# Fitting a nanobody to a bacterial association-domain protein

A site that mixes charged and greasy side chains poses two chemical problems at once. A binder must cover the nonpolar patches closely, and it must compensate any charged group that it strips of water. The target here presents such a site, largely on helices. It is a Gammaproteobacteria protein containing a calcium/calmodulin-dependent protein kinase II association domain.

Target sequence: MNVTAGFRLAISTLIFASAGTAVAQDTTDDAADVILTIEEQWERVQDGDTDWLDEELLDRFSGWPSHAPAPRSKASTGKWNRFFETQRKMVEHELFFQNIVIHGDVAVAHYFYTSASEDKNGDVEVDNGRYTDVLVRTEDGWKFLAWHGGDDD

Starting nanobody (VHH): EVQLVESGGGLVQPGGSLRLSCAASGFNVGFYLMSWVRQAPGKGLEWIGRINPKGYARYNPSLKSLVTISRDNSKNTLYLQMNSLRAEDTATYYCARLEPVLILEPLRLQFEPDYWGQGTTVTVSS

A model of the two together, with the target as the first chain:
Amino acid sequence: MNVTAGFRLAISTLIFASAGTAVAQDTTDDAADVILTIEEQWERVQDGDTDWLDEELLDRFSGWPSHAPAPRSKASTGKWNRFFETQRKMVEHELFFQNIVIHGDVAVAHYFYTSASEDKNGDVEVDNGRYTDVLVRTEDGWKFLAWHGGDDD
Amino acid sequence: EVQLVESGGGLVQPGGSLRLSCAASGFNVGFYLMSWVRQAPGKGLEWIGRINPKGYARYNPSLKSLVTISRDNSKNTLYLQMNSLRAEDTATYYCARLEPVLILEPLRLQFEPDYWGQGTTVTVSS
Repeated sequence: MNVTAGFRLAISTLIFASAGTAVAQDTTDDAADVILTIEEQWERVQDGDTDWLDEELLDRFSGWPSHAPAPRSKASTGKWNRFFETQRKMVEHELFFQNIVIHGDVAVAHYFYTSASEDKNGDVEVDNGRYTDVLVRTEDGWKFLAWHGGDDD
Repeated sequence: EVQLVESGGGLVQPGGSLRLSCAASGFNVGFYLMSWVRQAPGKGLEWIGRINPKGYARYNPSLKSLVTISRDNSKNTLYLQMNSLRAEDTATYYCARLEPVLILEPLRLQFEPDYWGQGTTVTVSS
């Protein structure tokens, strides 16, 4: 076993016993799917893939980065994403999930992140922060309804 | 009965390309996380990458420039395209179906294979 959660290169060491203790429950399966959805969205951002904007956000999406004066629509999020990609490229990230709440077809995920971004000069900045994501179950899987968060300063 | 059967291995010259296939039965590849793993002679398992039900693939960063994972749902088959092969790519290549497993402390996702194929051997040699 060579891959752990978070899509890291690190070899899973271990221990076989973990398979026995992680027997799925219905809400445990949903939490795993939510975590996978969020981690894949961060990976797509790091890879420069912009298709997730249309695929993963609900039409009524409302995101609120902590540095922004007001919430952003799906379209505004796309516009800001394109702008930030002209300035910096995220080259690494790690997510540290703190809690996943599943209530019917709604999920709330709280997590810390660390990320590294490189500017055009090759200078790297490391950022640490928090996000809360709200997702809704659809026929096509979990999709984002809302998020709030950003760098801790 | 779930089965995975790899094929397409063989002898290839350095710099060459090869496409491996993994034919699945007993389940639909389009609904599961699917993975490729390899084992060089005398070495441990090395993860190559995985593909999710939506078709998004993620790769081992050290192999990302050499490989592409795809699937054909109408044939229930997973593929591994390998390019610019080198002697160190000599290995037995396996496909696997992954189960996401939630680990609670710390809260994280781990991926564990629940079914493996028998493997297909690739030898890169002049």

All structures and binding effects here are computed rather than measured. Numbering is sequential along each chain, not by an antibody scheme, and CDR1 to CDR3 are the nanobody's variable loops. The starting design, our first running best, has no reliably predicted position on the target.

## 1. Positions 52, 54, 58 and 108

Swapped into the running best, asparagine 52 to glutamine, lysine 54 to leucine, arginine 58 to tryptophan (all CDR2) and arginine 108 to phenylalanine (CDR3) together impair predicted binding. The set largely trades positive charge for hydrophobic bulk, but neither design docks convincingly, so contacts cannot explain the loss. We keep the starting design.

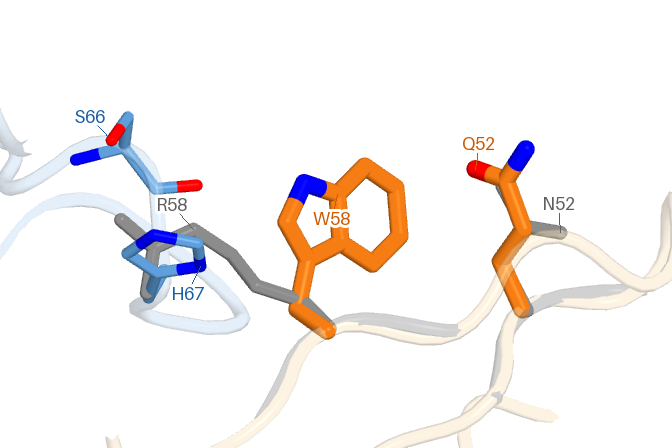
Arginine 58 to tryptophan and asparagine 52 to glutamine, with the old binder overlaid on the new pose, old side chains gray, new ones orange, and target Ser66 and His67 blue. Only one of the repeated predictions is pictured each time, with dashes for its possible hydrogen bonds; only those that persist from model to model count as bonds in the text.

## 2. Positions 54, 107, 110 and 112

Lysine 54 to leucine, joined in CDR3 by leucine 107 to arginine, glutamine 110 to histidine and glutamate 112 to valine, is worth a look because it also weakens predicted binding. Placement remains too uncertain to show why, and the starting design stays.

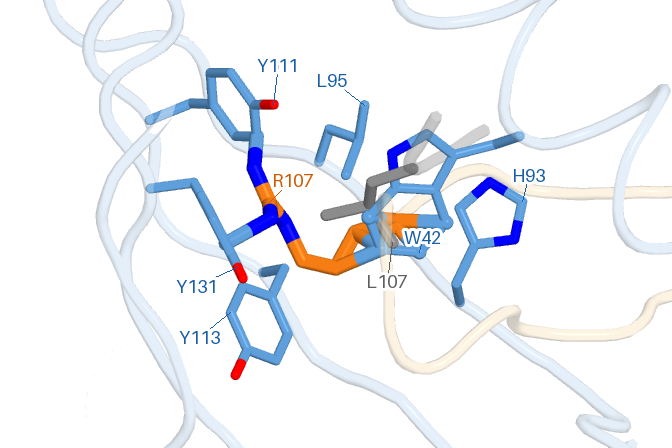
Leucine 107 to arginine near target Trp42, His93 and Tyr111, with the old binder overlaid on the new pose.

## 3. Position 99

According to the prediction, the glutamate 99 to lysine variant binds better than the running best, and it is carried forward. The nanobody now has a credible pose, although Lys99, in CDR3, makes no consistent target contact. Reversing its charge may suit this acidic target at a distance, or may alter the loop's shape.

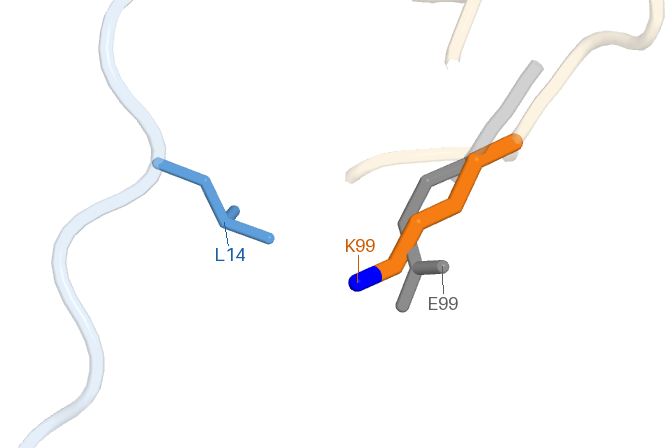
Glutamate 99 to lysine, with target Leu14.

## 4. Positions 56 and 102

Here tyrosine 56 to glutamate (CDR2) with leucine 102 to isoleucine (CDR3) sharply lowers predicted binding. Beforehand, Tyr56 lies against target Arg44 and hydrogen-bonds to target Asp47, while Leu102 rests on target Thr28 and Ala32. Afterward, no dependable pose remains. A carboxylate near Asp47 could be repelled, but the two replacements cannot be judged separately. Both are dropped.

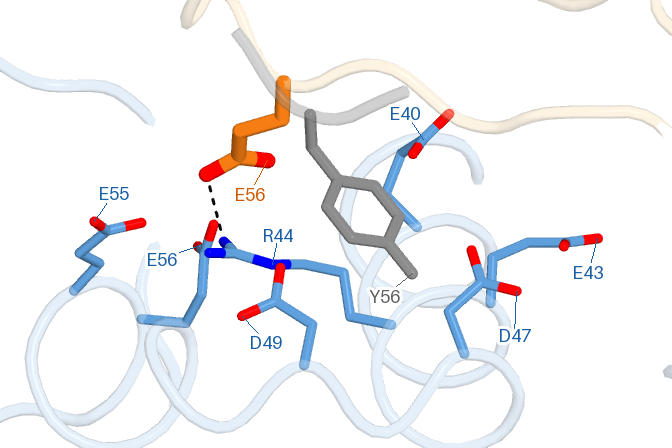
Tyrosine 56 to glutamate, with target Glu40, Glu43, Arg44 and Asp47.

## 5. Position 102

For leucine 102 to glycine, the model expects binding to fall steeply. Glycine removes the side chain that meets target Thr28 and Ala32, and the docking becomes uncertain. Lost nonpolar contact and a floppier CDR3 are both plausible causes. The running best is unchanged.

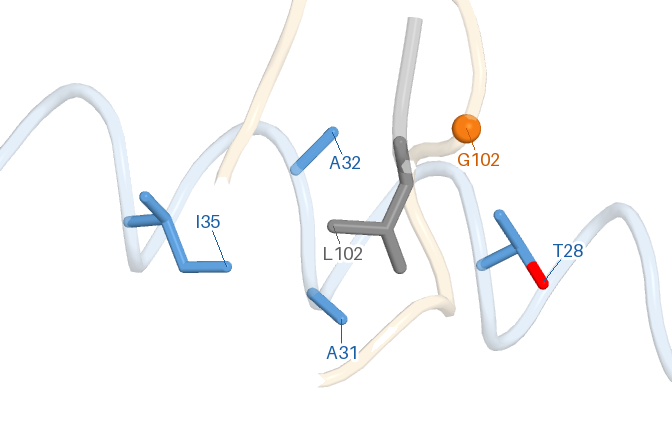
Leucine 102 to glycine, overlaid on the earlier pose, with target Thr28, Ala31, Ala32 and Ile35.

## 6. Position 109

For the leucine 109 to phenylalanine variant, predicted affinity falls far below that of the running best. In CDR3, Leu109 nestles against a helical patch formed by target Ala32, Ile35 and Leu36, whereas the variant cannot be placed reliably. Both side chains are hydrophobic, so the larger, rigid ring probably fits poorly. Leucine stays.

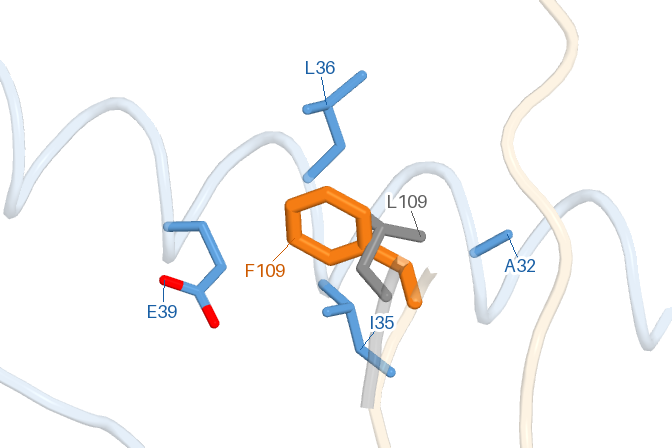
Leucine 109 to phenylalanine, with target Ala32, Ile35, Leu36 and Glu39.

## 7. Position 56

Introduced into the running best, tyrosine 56 to aspartate severely impairs predicted binding. The well-defined pose disappears, along with tyrosine's contacts to target Arg44 and Asp47. Aspartate might seem a natural partner for arginine, but it lacks tyrosine's ring and hydroxyl donor, and nearby target acids probably repel it. Tyrosine stays.

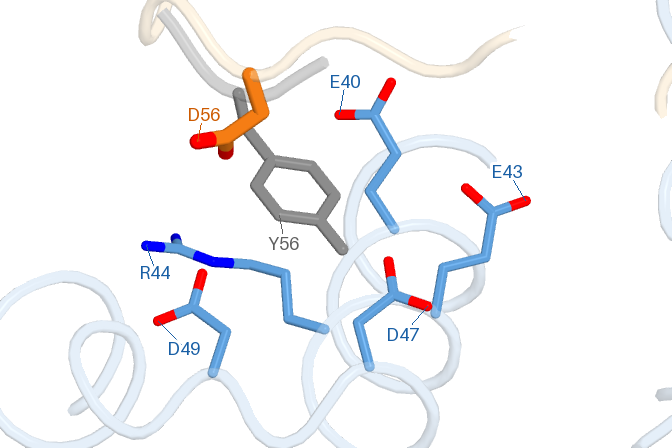
Tyrosine 56 to aspartate, with target Glu40, Glu43, Arg44 and Asp47.

## 8. Positions 58 and 110

Arginine 58 to histidine with glutamine 110 to arginine deserves a look, because the pair improves predicted binding. Arg58 forms salt bridges with target Glu43 and Asp47; in the shifted pose, His58 keeps only the packing against Glu43. Neither residue at 110 holds a steady contact. The contacts do not explain the gain, and both replacements are carried forward.

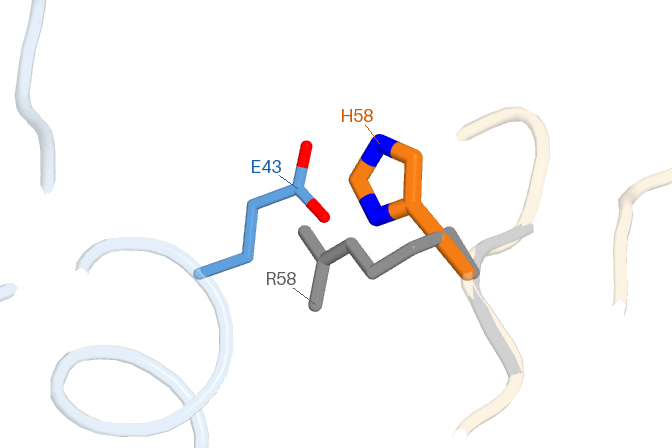
Arginine 58 to histidine beside target Glu43, with the old binder overlaid on the new pose.

## 9. Position 113

The prediction has the proline 113 to isoleucine variant binding better than the running best. Neither residue consistently reaches the target in this comparison, yet the pose moves. Proline restricts the backbone, so replacing it may let CDR3 settle differently. Ile113 is kept.

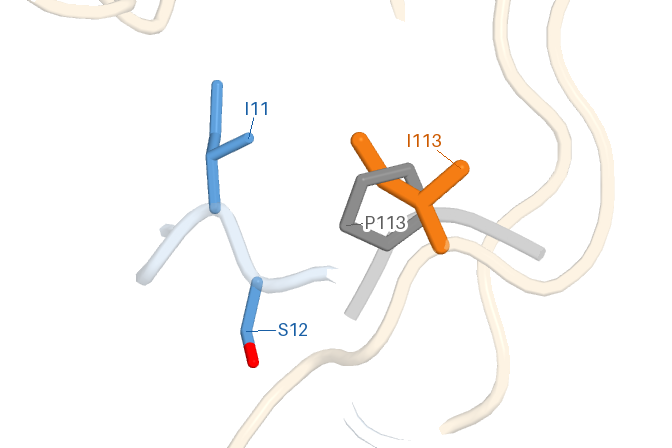
Proline 113 to isoleucine, with target Ile11 and Ser12.

## 10. Position 52

Here asparagine 52 to lysine greatly lowers predicted binding. Asn52 sits against target Glu40 and hydrogen-bonds to it. Lys52 makes a salt bridge with that glutamate and also reaches target Leu36, but the pose shifts and binder Lys54 loses its packing against target Glu56. The longer side chain may gain its ion pair at the expense of the rest of CDR2. Asparagine stays.

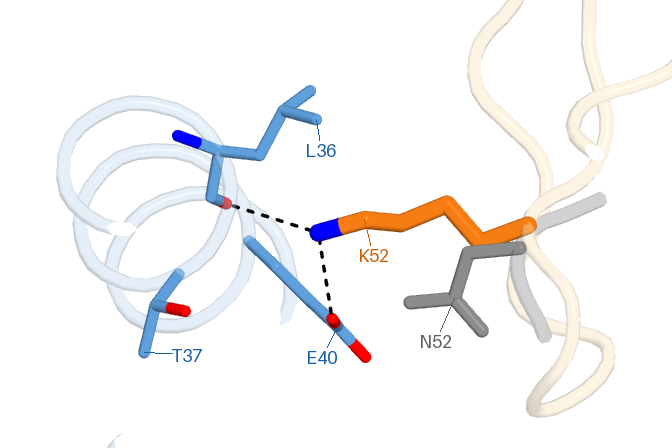
Asparagine 52 to lysine, with target Leu36, Thr37 and Glu40.

## 11. Positions 28, 31, 102 and 103

For asparagine 28 to threonine and phenylalanine 31 to serine in CDR1, plus leucine 102 to valine and isoleucine 103 to valine in CDR3, the model expects binding to rise. Only position 102 has steady contacts, moving from target Thr28 and Ala32 to Ala31 and Ala32 as the pose adjusts. Compact valine may sit well against these small alanines, though its contribution is not isolated. All four replacements are carried forward.

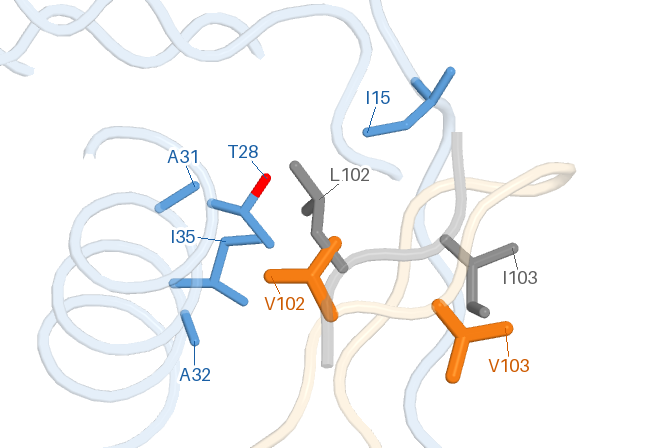
Leucine 102 to valine and isoleucine 103 to valine, with target Ile15, Thr28, Ala31 and Ala32.

## 12. Positions 58, 102, 103 and 113

With histidine 58 to arginine, valine 102 to leucine, valine 103 to leucine and isoleucine 113 to proline, predicted affinity falls far below that of the running best. In the altered pose, Arg58 adds a salt bridge to target Glu43, but Leu102 leaves target Ala31 and Ala32 for Thr28. Pro113 loses isoleucine's faint contact with target Phe7, and position 103 still has no steady partner. Poorer CDR3 seating is a plausible cause. None of these is kept.

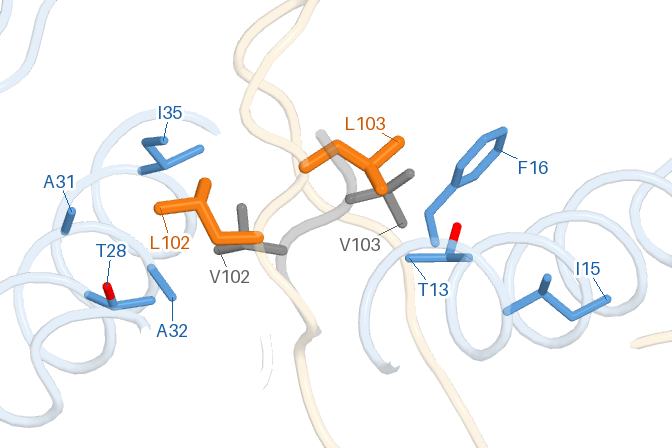
Valine 102 to leucine and valine 103 to leucine, with target Ile15, Thr28, Ala31 and Ala32.

## 13. Positions 101, 105, 106 and 108

Swapped into CDR3, valine 101 to leucine, glutamate 105 to lysine, proline 106 to valine and arginine 108 to glutamate impair predicted binding. Position 101 grazes target Ala32 either way, Val106 newly brushes target Phe97, and neither charge reversal involves a steady contact. As the pose shifts, binder Leu107 gains target Ile100, while binder Val102 loses target Ala31. No single cause is clear, and the set is dropped.

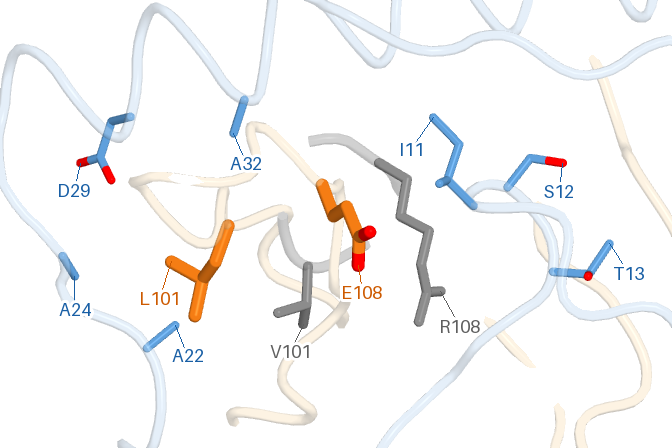
Valine 101 to leucine and arginine 108 to glutamate, with target residues including Ile11, Asp29 and Ala32.

## 14. Positions 33, 54, 58 and 102

Leucine 33 to tyrosine (CDR1), lysine 54 to arginine, histidine 58 to arginine and valine 102 to leucine merit a look, because together they greatly weaken predicted binding. Lys54 packs and forms a salt bridge with target Glu56. Arg54 gives up both and approaches the like-charged target Arg44, although it retains the hydrogen bond to the backbone of target Asp140. Leu102 again trades the target alanines for Thr28, and in the shifted pose binder Tyr56 loses target Glu40.

Apparent gains do not compensate. Tyr33 rests on target Leu36, where Leu33 only skims Leu36 and Glu40, and binder Arg58 and Glu112 form salt bridges with target Glu43 and Arg8, respectively. The changes at 54 and 102 are reasonable suspects, but neither is isolated. The running best stands.

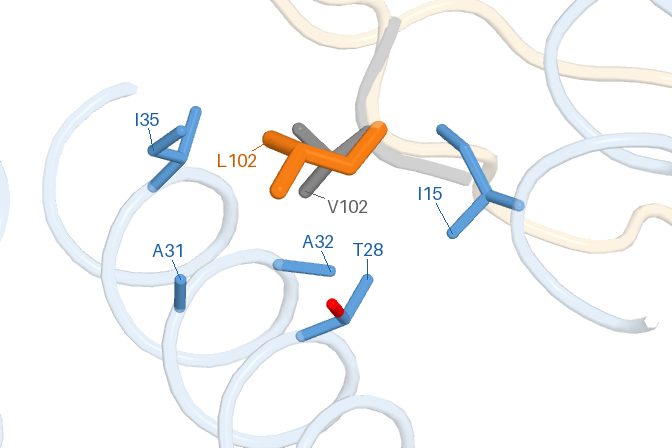
Valine 102 to leucine, with target Ile15, Thr28, Ala31, Ala32 and Ile35.

## 15. Position 58

According to the prediction, the histidine 58 to arginine variant binds about as well as the running best, so His58 stays. Both residues lie against target Glu43, and arginine adds a salt bridge as the pose shifts. The cost of dehydrating the charges may cancel their attraction. This suggests that Arg58 alone does not account for the losses in designs 12 and 14.

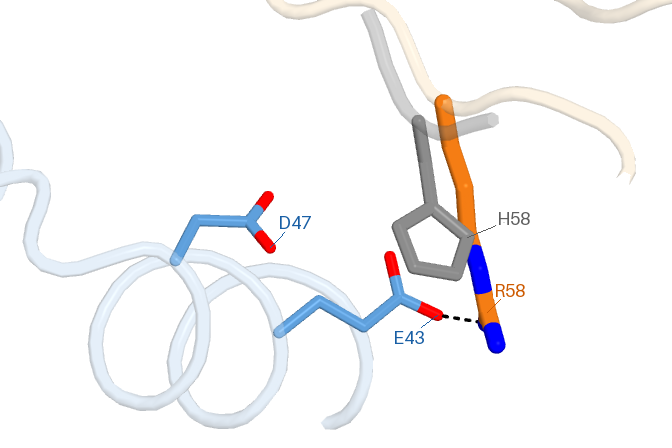
Histidine 58 to arginine, with target Glu43 and Asp47.

## The overall best design

Design 11 is the overall best. It is predicted to bind far better than the start, with moderate confidence in its interface. It carries Thr28, Ser31, His58, Lys99, Val102, Val103, Arg110 and Ile113.

Final sequence: EVQLVESGGGLVQPGGSLRLSCAASGFTVGSYLMSWVRQAPGKGLEWIGRINPKGYAHYNPSLKSLVTISRDNSKNTLYLQMNSLRAEDTATYYCARLKPVVVLEPLRLRFEIDYWGQGTTVTVSS

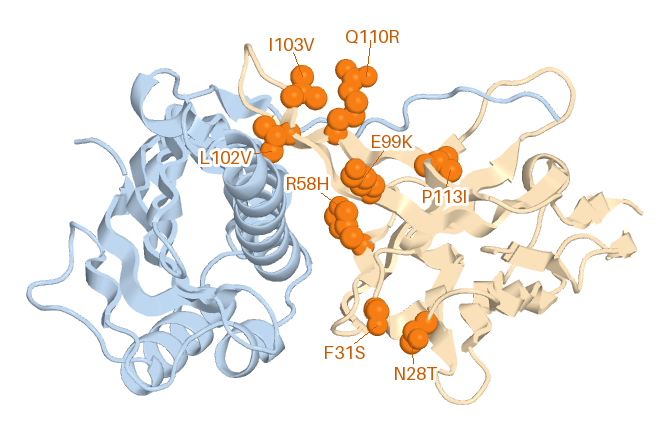
The final complex, with the target pale blue, the binder pale orange and side chains that differ from the start as orange spheres.

## What this target wants from a binder

The predictions favor a polar CDR2 against the target's charged helical surface: compact Asn52 at target Glu40, Lys54 at target Glu56, and the ring and hydroxyl of Tyr56 at target Arg44 and Asp47. Position 58 accepts histidine or arginine. Binder Arg50 and framework Lys64, neither of them varied, add salt bridges to target Glu43 and Asp47, respectively.

For the nonpolar surface, they favor aliphatic CDR3 side chains: leucine at 109 against target Ala32, Ile35 and Leu36 and, less certainly, valine at 102 against target Ala31 and Ala32. Binder Leu104, Leu107, Phe111 and framework Trp47 extend this hydrophobic contact. Lys99 and Ile113 are also favored, apparently indirectly.

The predictions argue against an acid at 56, lysine at 52, glycine at 102 and phenylalanine at 109. They also caution against adding a salt bridge for its own sake, since the fit of the surrounding loop appears to matter more.